The target was an AsnC/Lrp ligand-binding domain-containing transcription regulator from Halobacteriales.

Target sequence: MAGTSDPDGSASRREGWPPGERIRELEREGRVDGYVPVLDYDALGMQTVLIRLCVEGDLEDVIAARPDRVTDAYETTGSYDAFLIARFDDLGELNGFLAGLSTDDRVTATTASVVLRTACEHEFARLLD

Starting antibody Fv, with heavy (HC) and light (LC) chains each numbered sequentially: VH: DVQLQESGPSLVKPSQTLSLTCSVTGDSITNSFNSWIRKFPGNRLEYMGFVFGNGLTYYNPSLKSRISITRDTSKNQYYLDLNSVTTEDTATYYCANGNVFYWGQGTLVTVSA VL: DIVLTQSPATLSVTPGNSVSLSCRASQSVSNSLHWYQQKSHESPRLLIKYATTLVSGIPSRFSGSGSGTDFTLSINSVETEDFGMYFCQQNKKVPLTFGGGTKLEIK

Structure prediction before any mutation:
């Protein structure tokens, strides 16, 4: 039976946890693009780094020429063309990644910020009310 | 092999800016971390921060408002500026290169009136 | 911050005997832990990188072991030139941190 309402009917909203029936509604409406695990990168021992680039050519090609460390990439407005979220096993990997960007002719500017602490990430349930 | 040499004043007055230079030979600073590290009396080591060859910096949050690390790739040098020093900043200052460190000789900087 | 705790603080040894120095991390650093030697009035010298890899030019009597949170630097048949300070350092995450050191001295 499709379309059953929230079986719990709870009056309290759990932060970060939408009702299962609401998720199924979004799926039927074509509003779910897929599923991924929400990882605790700090517990995995990874260093998160935020990177902004100015890129001549396709952003996807610049990313593809690098080790698989970029989890999110966006083309943006502003003084930079792109914003990346990348995860590294240690500072040595970060060094190699930054060195690769600085020698890539398609990359004309790079800035990065090392994340000290993640305050929140992937809190999608707050959007669903 | 890479060699590093610190230079700058050995005595700085409180409230002034401590400025040091690291001269690097044997390898380019362009594609590596170029770090400053200090050793306090009592042998405690503190990582201060780095500049990457393209200008990217990281500063230890304990120093964030006071520290600046810059570089000049044409001279193969990088620099430390530490503002508003107090006697607690008396330490031996080292420059270091790489993702594992190759260290300079170190320079003792004393902060006193 | 990842805290590195070294023990013992001082280790007295007769030349020819073997010693082990401990470094414990407050959270896993995987193998991103490195060992340095610093003798009086000298700059630190890298001995072991990535927990176990002996750096070129360092005598084979030095070795490193461990991963995660517990690490050991071993010196087989200590020589008089080995006396000095030994400290560990992690580059797993910023801020990079150092252990408090172990002083190796003649007994």
């Amino acid at each position: 039976m499709a379309g059953t309402s929230d079986p719990d009917g709870s009056a309290s909203r759990r932060e970060g946890w939408p009702p299962g029936e609401r998720i199924r509604e979004l799926e039927r409406e074509g509003r779910v693009d897929g599923y991924v695990p929400v990882l605790d990168y700090d517990a995995l021992g990874m260093q998160t780094v935020l990177i902004r680039l100015c890129v001549e050519g396709d952003l996807e090609d610049v990313i593809a020429a690098r080790p698989d460390r970029v989890t999110d990439a966006y083309e943006t407005t502003g003084s930079y063309d792109a914003f990346l979220i990348a995860r590294f096993d240690d500072l040595g990997e970060l060094n190699g990644f930054l060195a690769g960007l600085s020698t890539d002719d398609r990359v004309t500017a790079t800035t990065a910020s090392v994340v000290l602490r993640t305050a929140c990430e992937h809190e999608f349930a707050r959007l669903l009310d | 092999d890479v060699q590093l040499q610190e230079s700058g004043p050995s005595l700085v007055k409180p409230s002034q800016t401590l400025s040091l230079t690291c001269s690097v030979t044997g390898d380019s600073i362009t594609n590596s971390f170029n770090s400053w590290i200090r050793k306090f009396p009592g042998n405690r080591l503190e990582y201060m921060g780095f500049v990457f060859g393209n200008g990217l910096t990281y500063y230890n949050p304990s120093l964030k408002s006071r520290i600046s690390i810059t570089r000049d790739t044409s001279k193969n040098q990088y620099y430390l500026d530490l503002n508003s020093v107090t006697t607690e900043d008396t330490a031996t200052y080292y420059c270091a290169n790489g993702n594992v460190f190759y260290w300079g000789q170190g320079t003792l900087v004393t902060v006193s009136a | 911050d990842i805290v590195l705790t070294q023990s013992p603080a001082t280790l007295s040894v007769t030349p020819g005997n073997s010693v082990s120095l401990s470094c414990r991390a407050s959270q896993s650093v995987s193998n991103s832990l490195h060992w340095y030697q610093q003798k009086s009035h000298e700059s630190p010298r890298l001995l072991i990188k990535y927990a176990t890899t002996l750096v070129s030019g360092i005598p084979s009597r030095f070795s490193g072991s461990g991963s995660g949170t517990d690490f050991t630097l071993s010196i087989n048949s200590v020589e008089t030139e080995d006396f000095g300070m030994y400290f560990c350092q992690q580059n797993k995450k910023v801020p990079l941190t150092f252990g408090g050191g172990t002083k190796l001295e003649i007994k």

All structures and binding effects were computed rather than measured, and may be mistaken.

Carrying HC Asn31Asp/LC Lys92Gln, the binder was predicted to lose much of its affinity. In the starting design, HC Asn31 hydrogen-bonded to target Ser102, and LC Lys92 to the backbone of target Gly45 and Asp89. The variant could not be placed reliably. Removing a positive charge beside an aspartate may have hurt, but neither edit was tested alone. The starting design remained the template, the best design so far and the base for further edits.

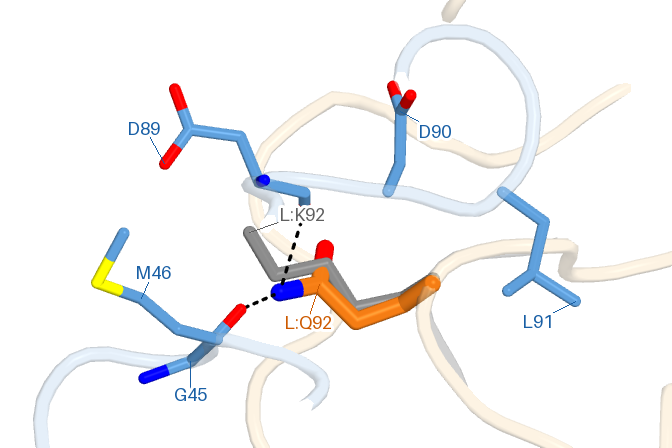
LC Lys92Gln is shown near target Gly45 and Asp89, with the old side chain gray, the new one orange and target residues blue. Throughout, dashed lines are the polar contacts of just the one model drawn; the text follows the consensus of the predictions, so the two can differ.

In the model, HC Asn31Gly/Phe33Ile rendered the binder less sticky than the template. HC Ile33 kept the backbone hydrogen bond to target Asn95 but lacked the aromatic ring's packing against target Leu91 and Leu94, while HC Gly31 gave up the bond to target Ser102. Either loss could have contributed.

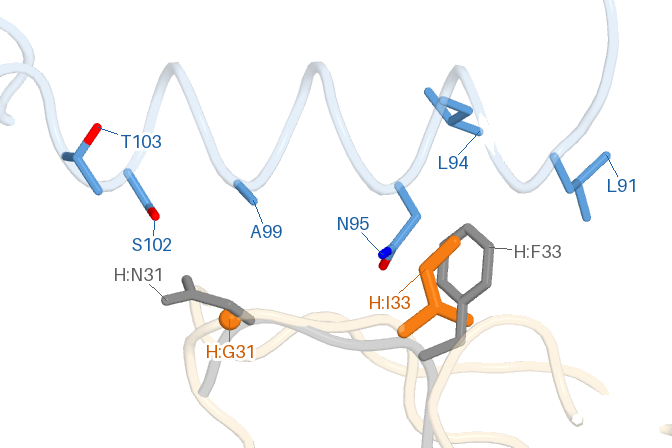
HC Asn31Gly/Phe33Ile is shown with target Leu91, Leu94, Asn95 and Ser102.

In the computed complex, the HC Tyr58Ile/LC Lys93Thr variant bound about as favorably as the template, which was retained. HC position 58 only grazed the target with either residue. LC Thr93 lost the lysine's salt bridge to target Asp42, suggesting that this charge pair was dispensable.

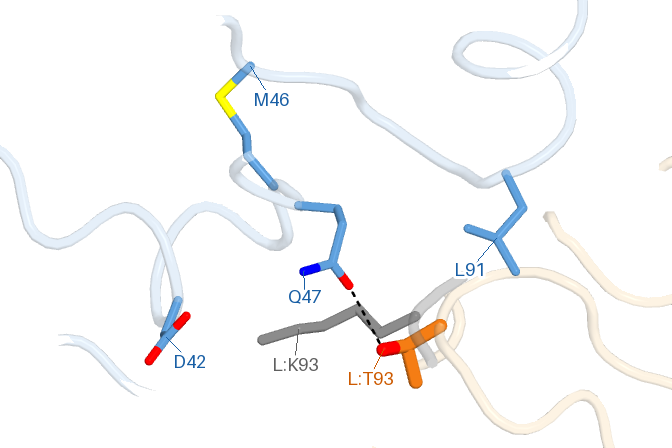
LC Lys93Thr is shown with target Asp42 and Gln47.

With the template as the baseline, HC Asn99Pro/LC Val94Leu raised predicted affinity, and both edits were carried forward. In CDR-H3, proline kept the contact with target Gly92 and added packing against target Asn95. LC Leu94 still lay against target Leu91 and Val114, though its backbone no longer bonded to target Gln47. HC Asn31 also gained a backbone hydrogen bond to target Asn95. A stiffer loop or fuller hydrophobic packing could explain the gain.

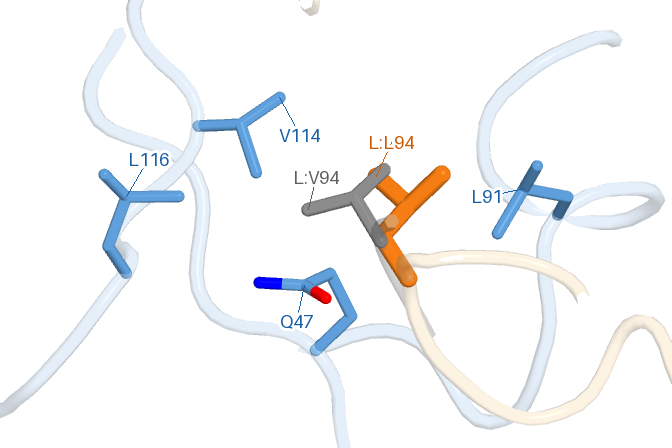
LC Val94Leu is shown with target Gln47, Leu91 and Val114.

With HC Ser32Thr/Phe52Leu in the binder, affinity was expected to fall far below the new template's. HC Phe52 had rested on Asn95 and Leu98 of the target helix, whereas HC Ser32 only brushed it. No dependable binding arrangement emerged, so loss of the ring's broad surface was only a possible cause.

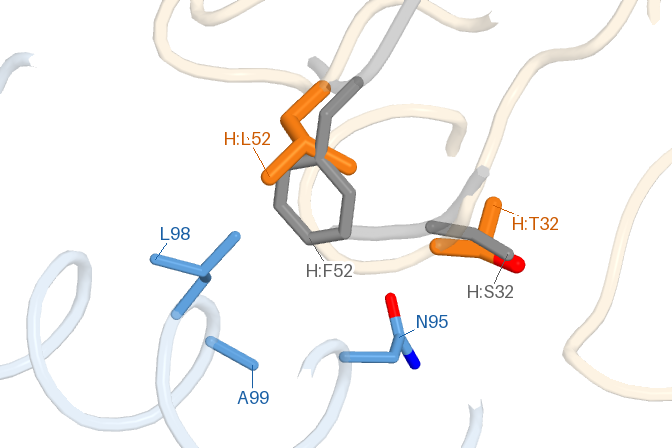
HC Ser32Thr/Phe52Leu is shown with target Asn95, Leu98 and Ala99.

As modelled, LC Ser32Tyr/Leu94Met made the binder far less sticky. LC Ser32 had hydrogen-bonded to target Asp90, and LC Leu94 had covered target Leu91 and Val114. Tyrosine may have been too bulky for the serine's place, but the variant's position was too uncertain to tell.

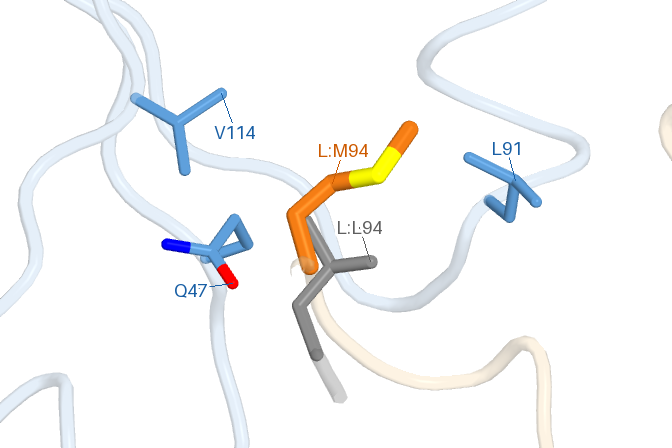
LC Leu94Met is shown with target Leu91 and Val114.

The HC Asn31Ala/LC Lys92Glu variant was computed to bind far less favorably than the template, and had no trustworthy pose. Alanine trimmed a residue that had contacted target Asn95 and Ala99. Glutamate reversed the charge beside target Asp89, plausibly replacing the lysine's hydrogen bonds with repulsion.

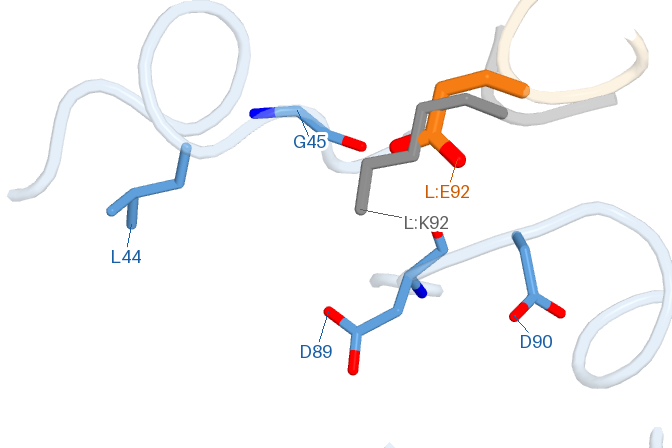
LC Lys92Glu is shown with target Gly45, Asp89 and Asp90.

Relative to the template, HC Leu56Lys/LC Leu96Val sharply lowered predicted affinity. HC Leu56 had touched target Ala112, and LC Leu96 target Leu91. The new contacts could not be established, but putting a charge at one nonpolar contact and shortening the side chain at another could both have been costly.

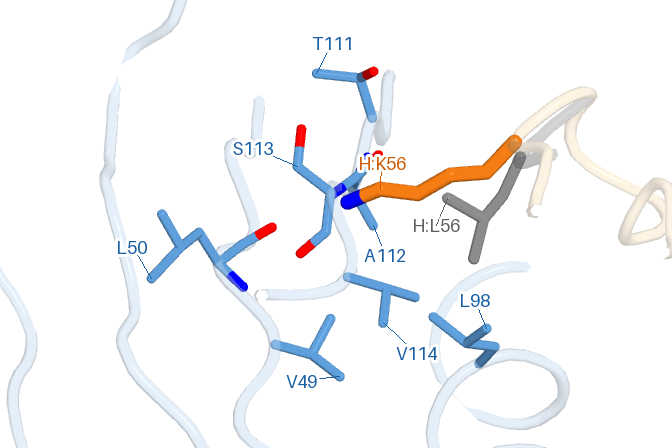
HC Leu56Lys is laid onto the template's pose near target Leu98, Ala112 and Val114.

Given HC Phe33Tyr/LC Lys92Tyr, the binder's predicted affinity fell steeply. One edit added a hydroxyl to the ring that met target Leu91 and Leu94, and the other removed the lysine that bonded to target Gly45 and Asp89. Without a reliable structure the cause stayed open, although these outcomes increasingly pointed to a role for LC Lys92.

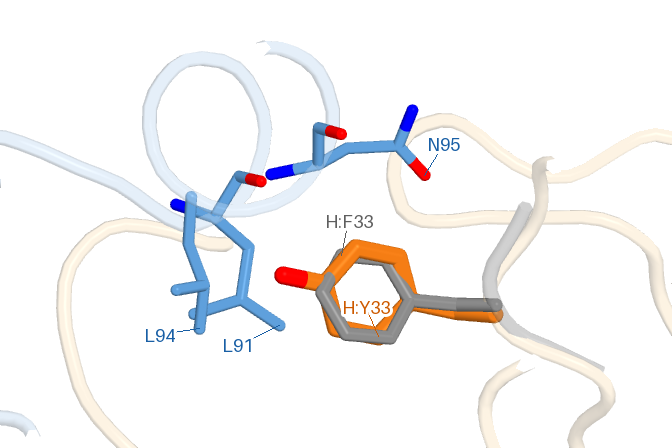
HC Phe33Tyr is laid onto the template's pose near target Leu91, Leu94 and Asn95.

In the prediction, HC Phe52Leu/LC Tyr50Phe left the binder far less sticky, with no settled placement. LC Tyr50 had only skimmed target Asp90 and Gly92. Suspicion therefore fell again on removing the HC Phe52 ring from the target helix, though the lost hydroxyl could not be excluded.

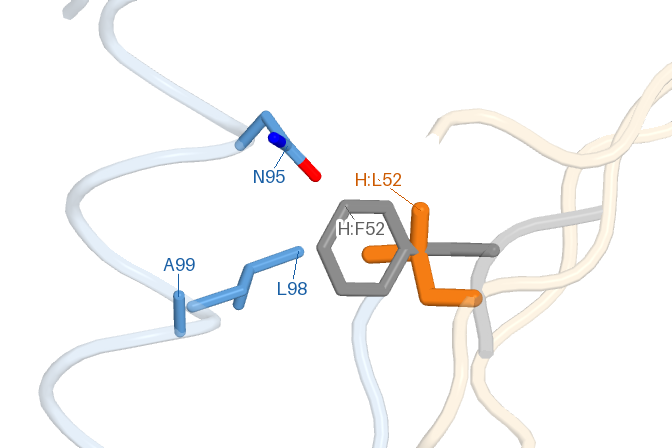
HC Phe52Leu is shown with target Asn95, Leu98 and Ala99.

In the modelled complex, the HC Gly55Ile/Phe101Gly variant bound more favorably than the template and replaced it. Where glycine had made no lasting contact, HC Ile55 in CDR-H2 packed against target Leu98, Thr110 and Thr111 and formed a backbone-to-backbone hydrogen bond with target Ala112. HC Leu56 additionally reached target Leu98 and Val114, while HC Asn31 loosened from the helix. The isoleucine seemed to help by bridging the target's helix and strand. HC position 101 had no steady contact before or after, but could have acted indirectly.

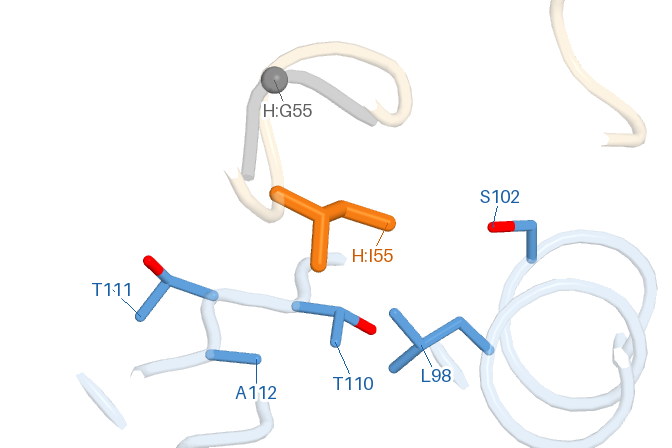
HC Gly55Ile is shown with target Leu98, Thr110, Thr111 and Ala112.

Against this template, HC Ile55Leu/Leu56Ile lowered predicted affinity. The backbone bond to target Ala112 survived, but HC position 55 lost target Thr111 and HC position 56 lost target Leu98. The template's contacts from LC Tyr50 and LC Asn91 to target Asp90 also disappeared. Since the edits exchanged isomers, side-chain branching appeared to matter here.

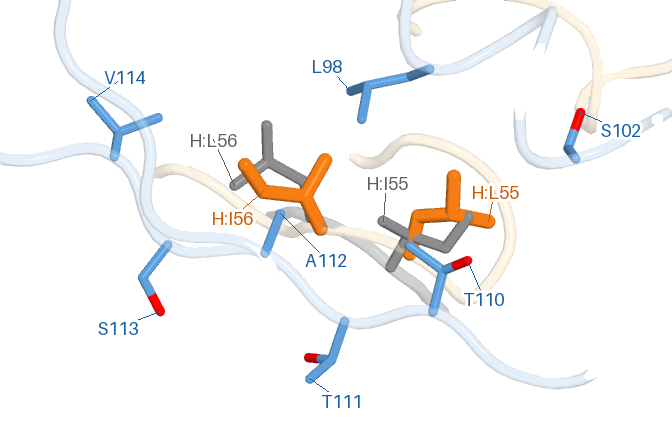
HC Ile55Leu/Leu56Ile is shown with target Leu98 and Thr110 through Val114.

When the binder carried HC Pro99Thr/LC Lys93Arg, its predicted affinity held roughly steady, and the template stayed. HC Thr99 kept contact with target Leu91 and traded target Asn95 for Gly92. LC Arg93 formed a salt bridge with target Asp42, which the template's lysine no longer made, while LC Tyr50 and LC Asn91 let go of target Asp90. Gains and losses may have cancelled.

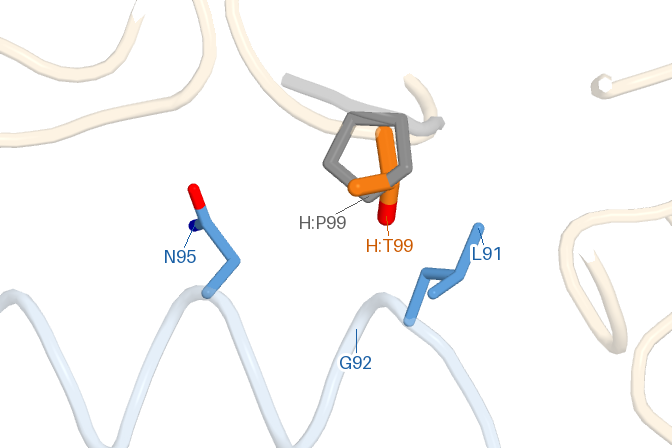
HC Pro99Thr is shown with target Leu91, Gly92 and Asn95.

HC Phe33Leu/LC Tyr50Asp left the modelled binder about as sticky as the template and was not adopted. HC Leu33 kept the backbone bond to target Asn95 but lost target Leu91 and Leu94, and LC Asp50 lacked the tyrosine's hydrogen bond to target Asp90. The contacts did not explain why these losses were tolerated.

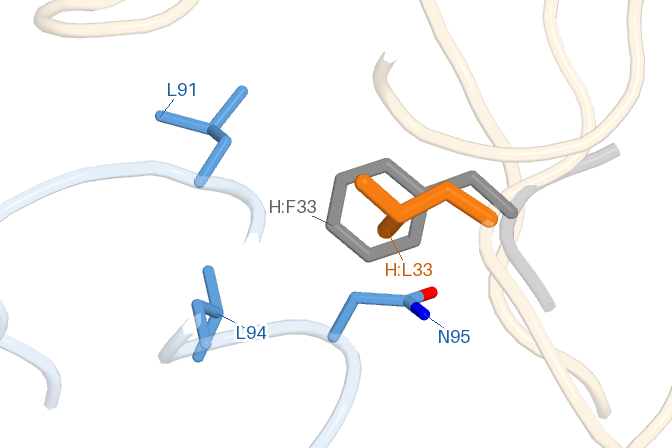
HC Phe33Leu is shown with target Leu91, Leu94 and Asn95.

In the predicted complex, the HC Asn31Leu/Pro99Leu variant bound far less favorably than the template. HC position 31 remained marginal. HC Leu99 kept target Leu91 but lost target Asn95, and HC Phe33 lost both its packing on that leucine and its backbone bond to that asparagine. The bulkier residues may have unseated the HC from the helix.

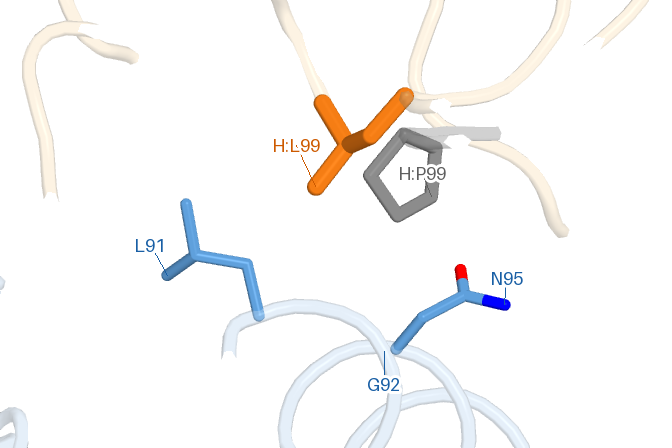
HC Pro99Leu is shown with target Leu91, Gly92 and Asn95.

Compared with the template, HC Ser32Phe/LC Leu94Asp greatly reduced computed affinity. HC Phe32, like the serine, scarcely reached target Asn95. LC Asp94 lost target Val114 and set a carboxylate against target Leu91, probably a poor match for this nonpolar patch. HC Phe33 also lost contact with that leucine.

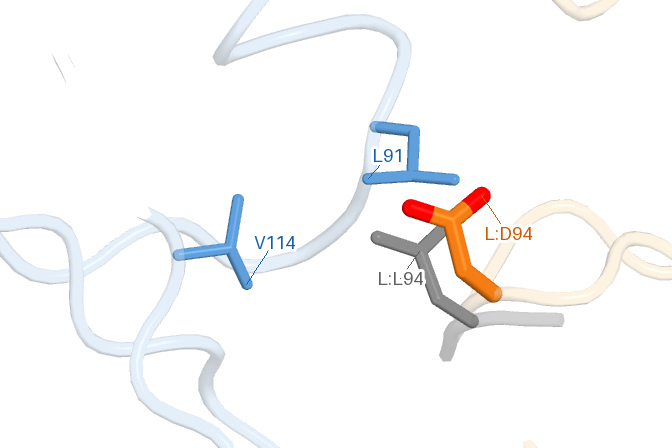
LC Leu94Asp is shown with target Leu91 and Val114.

Bearing HC Phe52Asp/Asn54Asp, the binder was expected to lose affinity. HC Asp52 only grazed target Leu98, where the ring had covered both Leu98 and Ala99, and HC position 54 stayed peripheral near target Thr110. Packing on target Leu91 and Asp89 also thinned elsewhere. A short, charged side chain was probably a poor substitute for the aromatic surface.

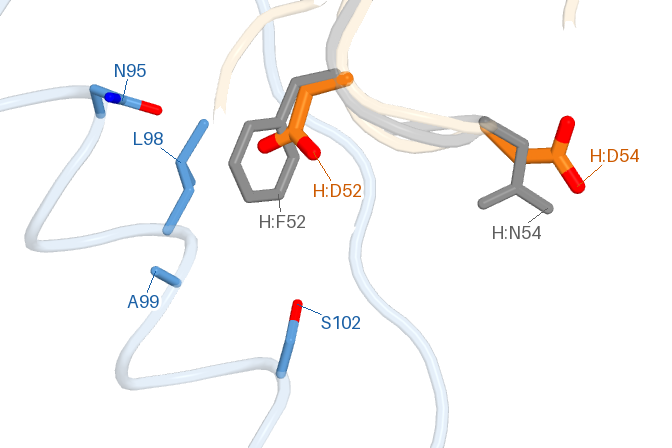
HC Phe52Asp/Asn54Asp is shown with target Asn95, Leu98 and Ala99.

The best design combined HC Gly55Ile/Asn99Pro/Phe101Gly with LC Val94Leu. It was predicted to bind far better than the starting design, with moderate confidence in its interface.

Final sequence: VH: DVQLQESGPSLVKPSQTLSLTCSVTGDSITNSFNSWIRKFPGNRLEYMGFVFGNILTYYNPSLKSRISITRDTSKNQYYLDLNSVTTEDTATYYCANGPVGYWGQGTLVTVSA VL: DIVLTQSPATLSVTPGNSVSLSCRASQSVSNSLHWYQQKSHESPRLLIKYATTLVSGIPSRFSGSGSGTDFTLSINSVETEDFGMYFCQQNKKLPLTFGGGTKLEIK

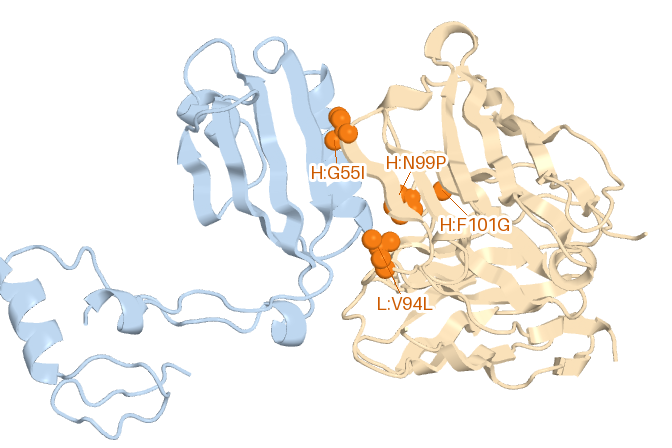
The final complex is shown with the target pale blue, the binder pale orange and side chains changed from the start as orange spheres.

Overall, the predictions favored hydrophobic coverage of the target helix from Leu91 to Ala99 and the strand from Thr110 to Val114. This came from aromatic HC Phe33 and Phe52, aliphatic HC Ile55 and Leu56, and LC Leu94 and Leu96, with a compact proline or threonine at HC position 99. Leucine was tolerated at HC position 33 in one pairing. Backbone hydrogen bonds tied HC Phe33 to target Asn95, HC Ile55 to target Ala112 and LC Asn91 to target Leu91. At the target's acidic Asp89 and Asp90 loop, the models favored positively charged LC Lys92 and small, polar LC Ser32, whereas the salt bridge to target Asp42 seemed optional.

Although paired edits left individual effects uncertain, the predictions argued against charges at HC positions 52 and 56 or LC position 94, against replacing HC Phe52 or LC Lys92, and against bulky residues at HC position 99 or position 32 of either chain.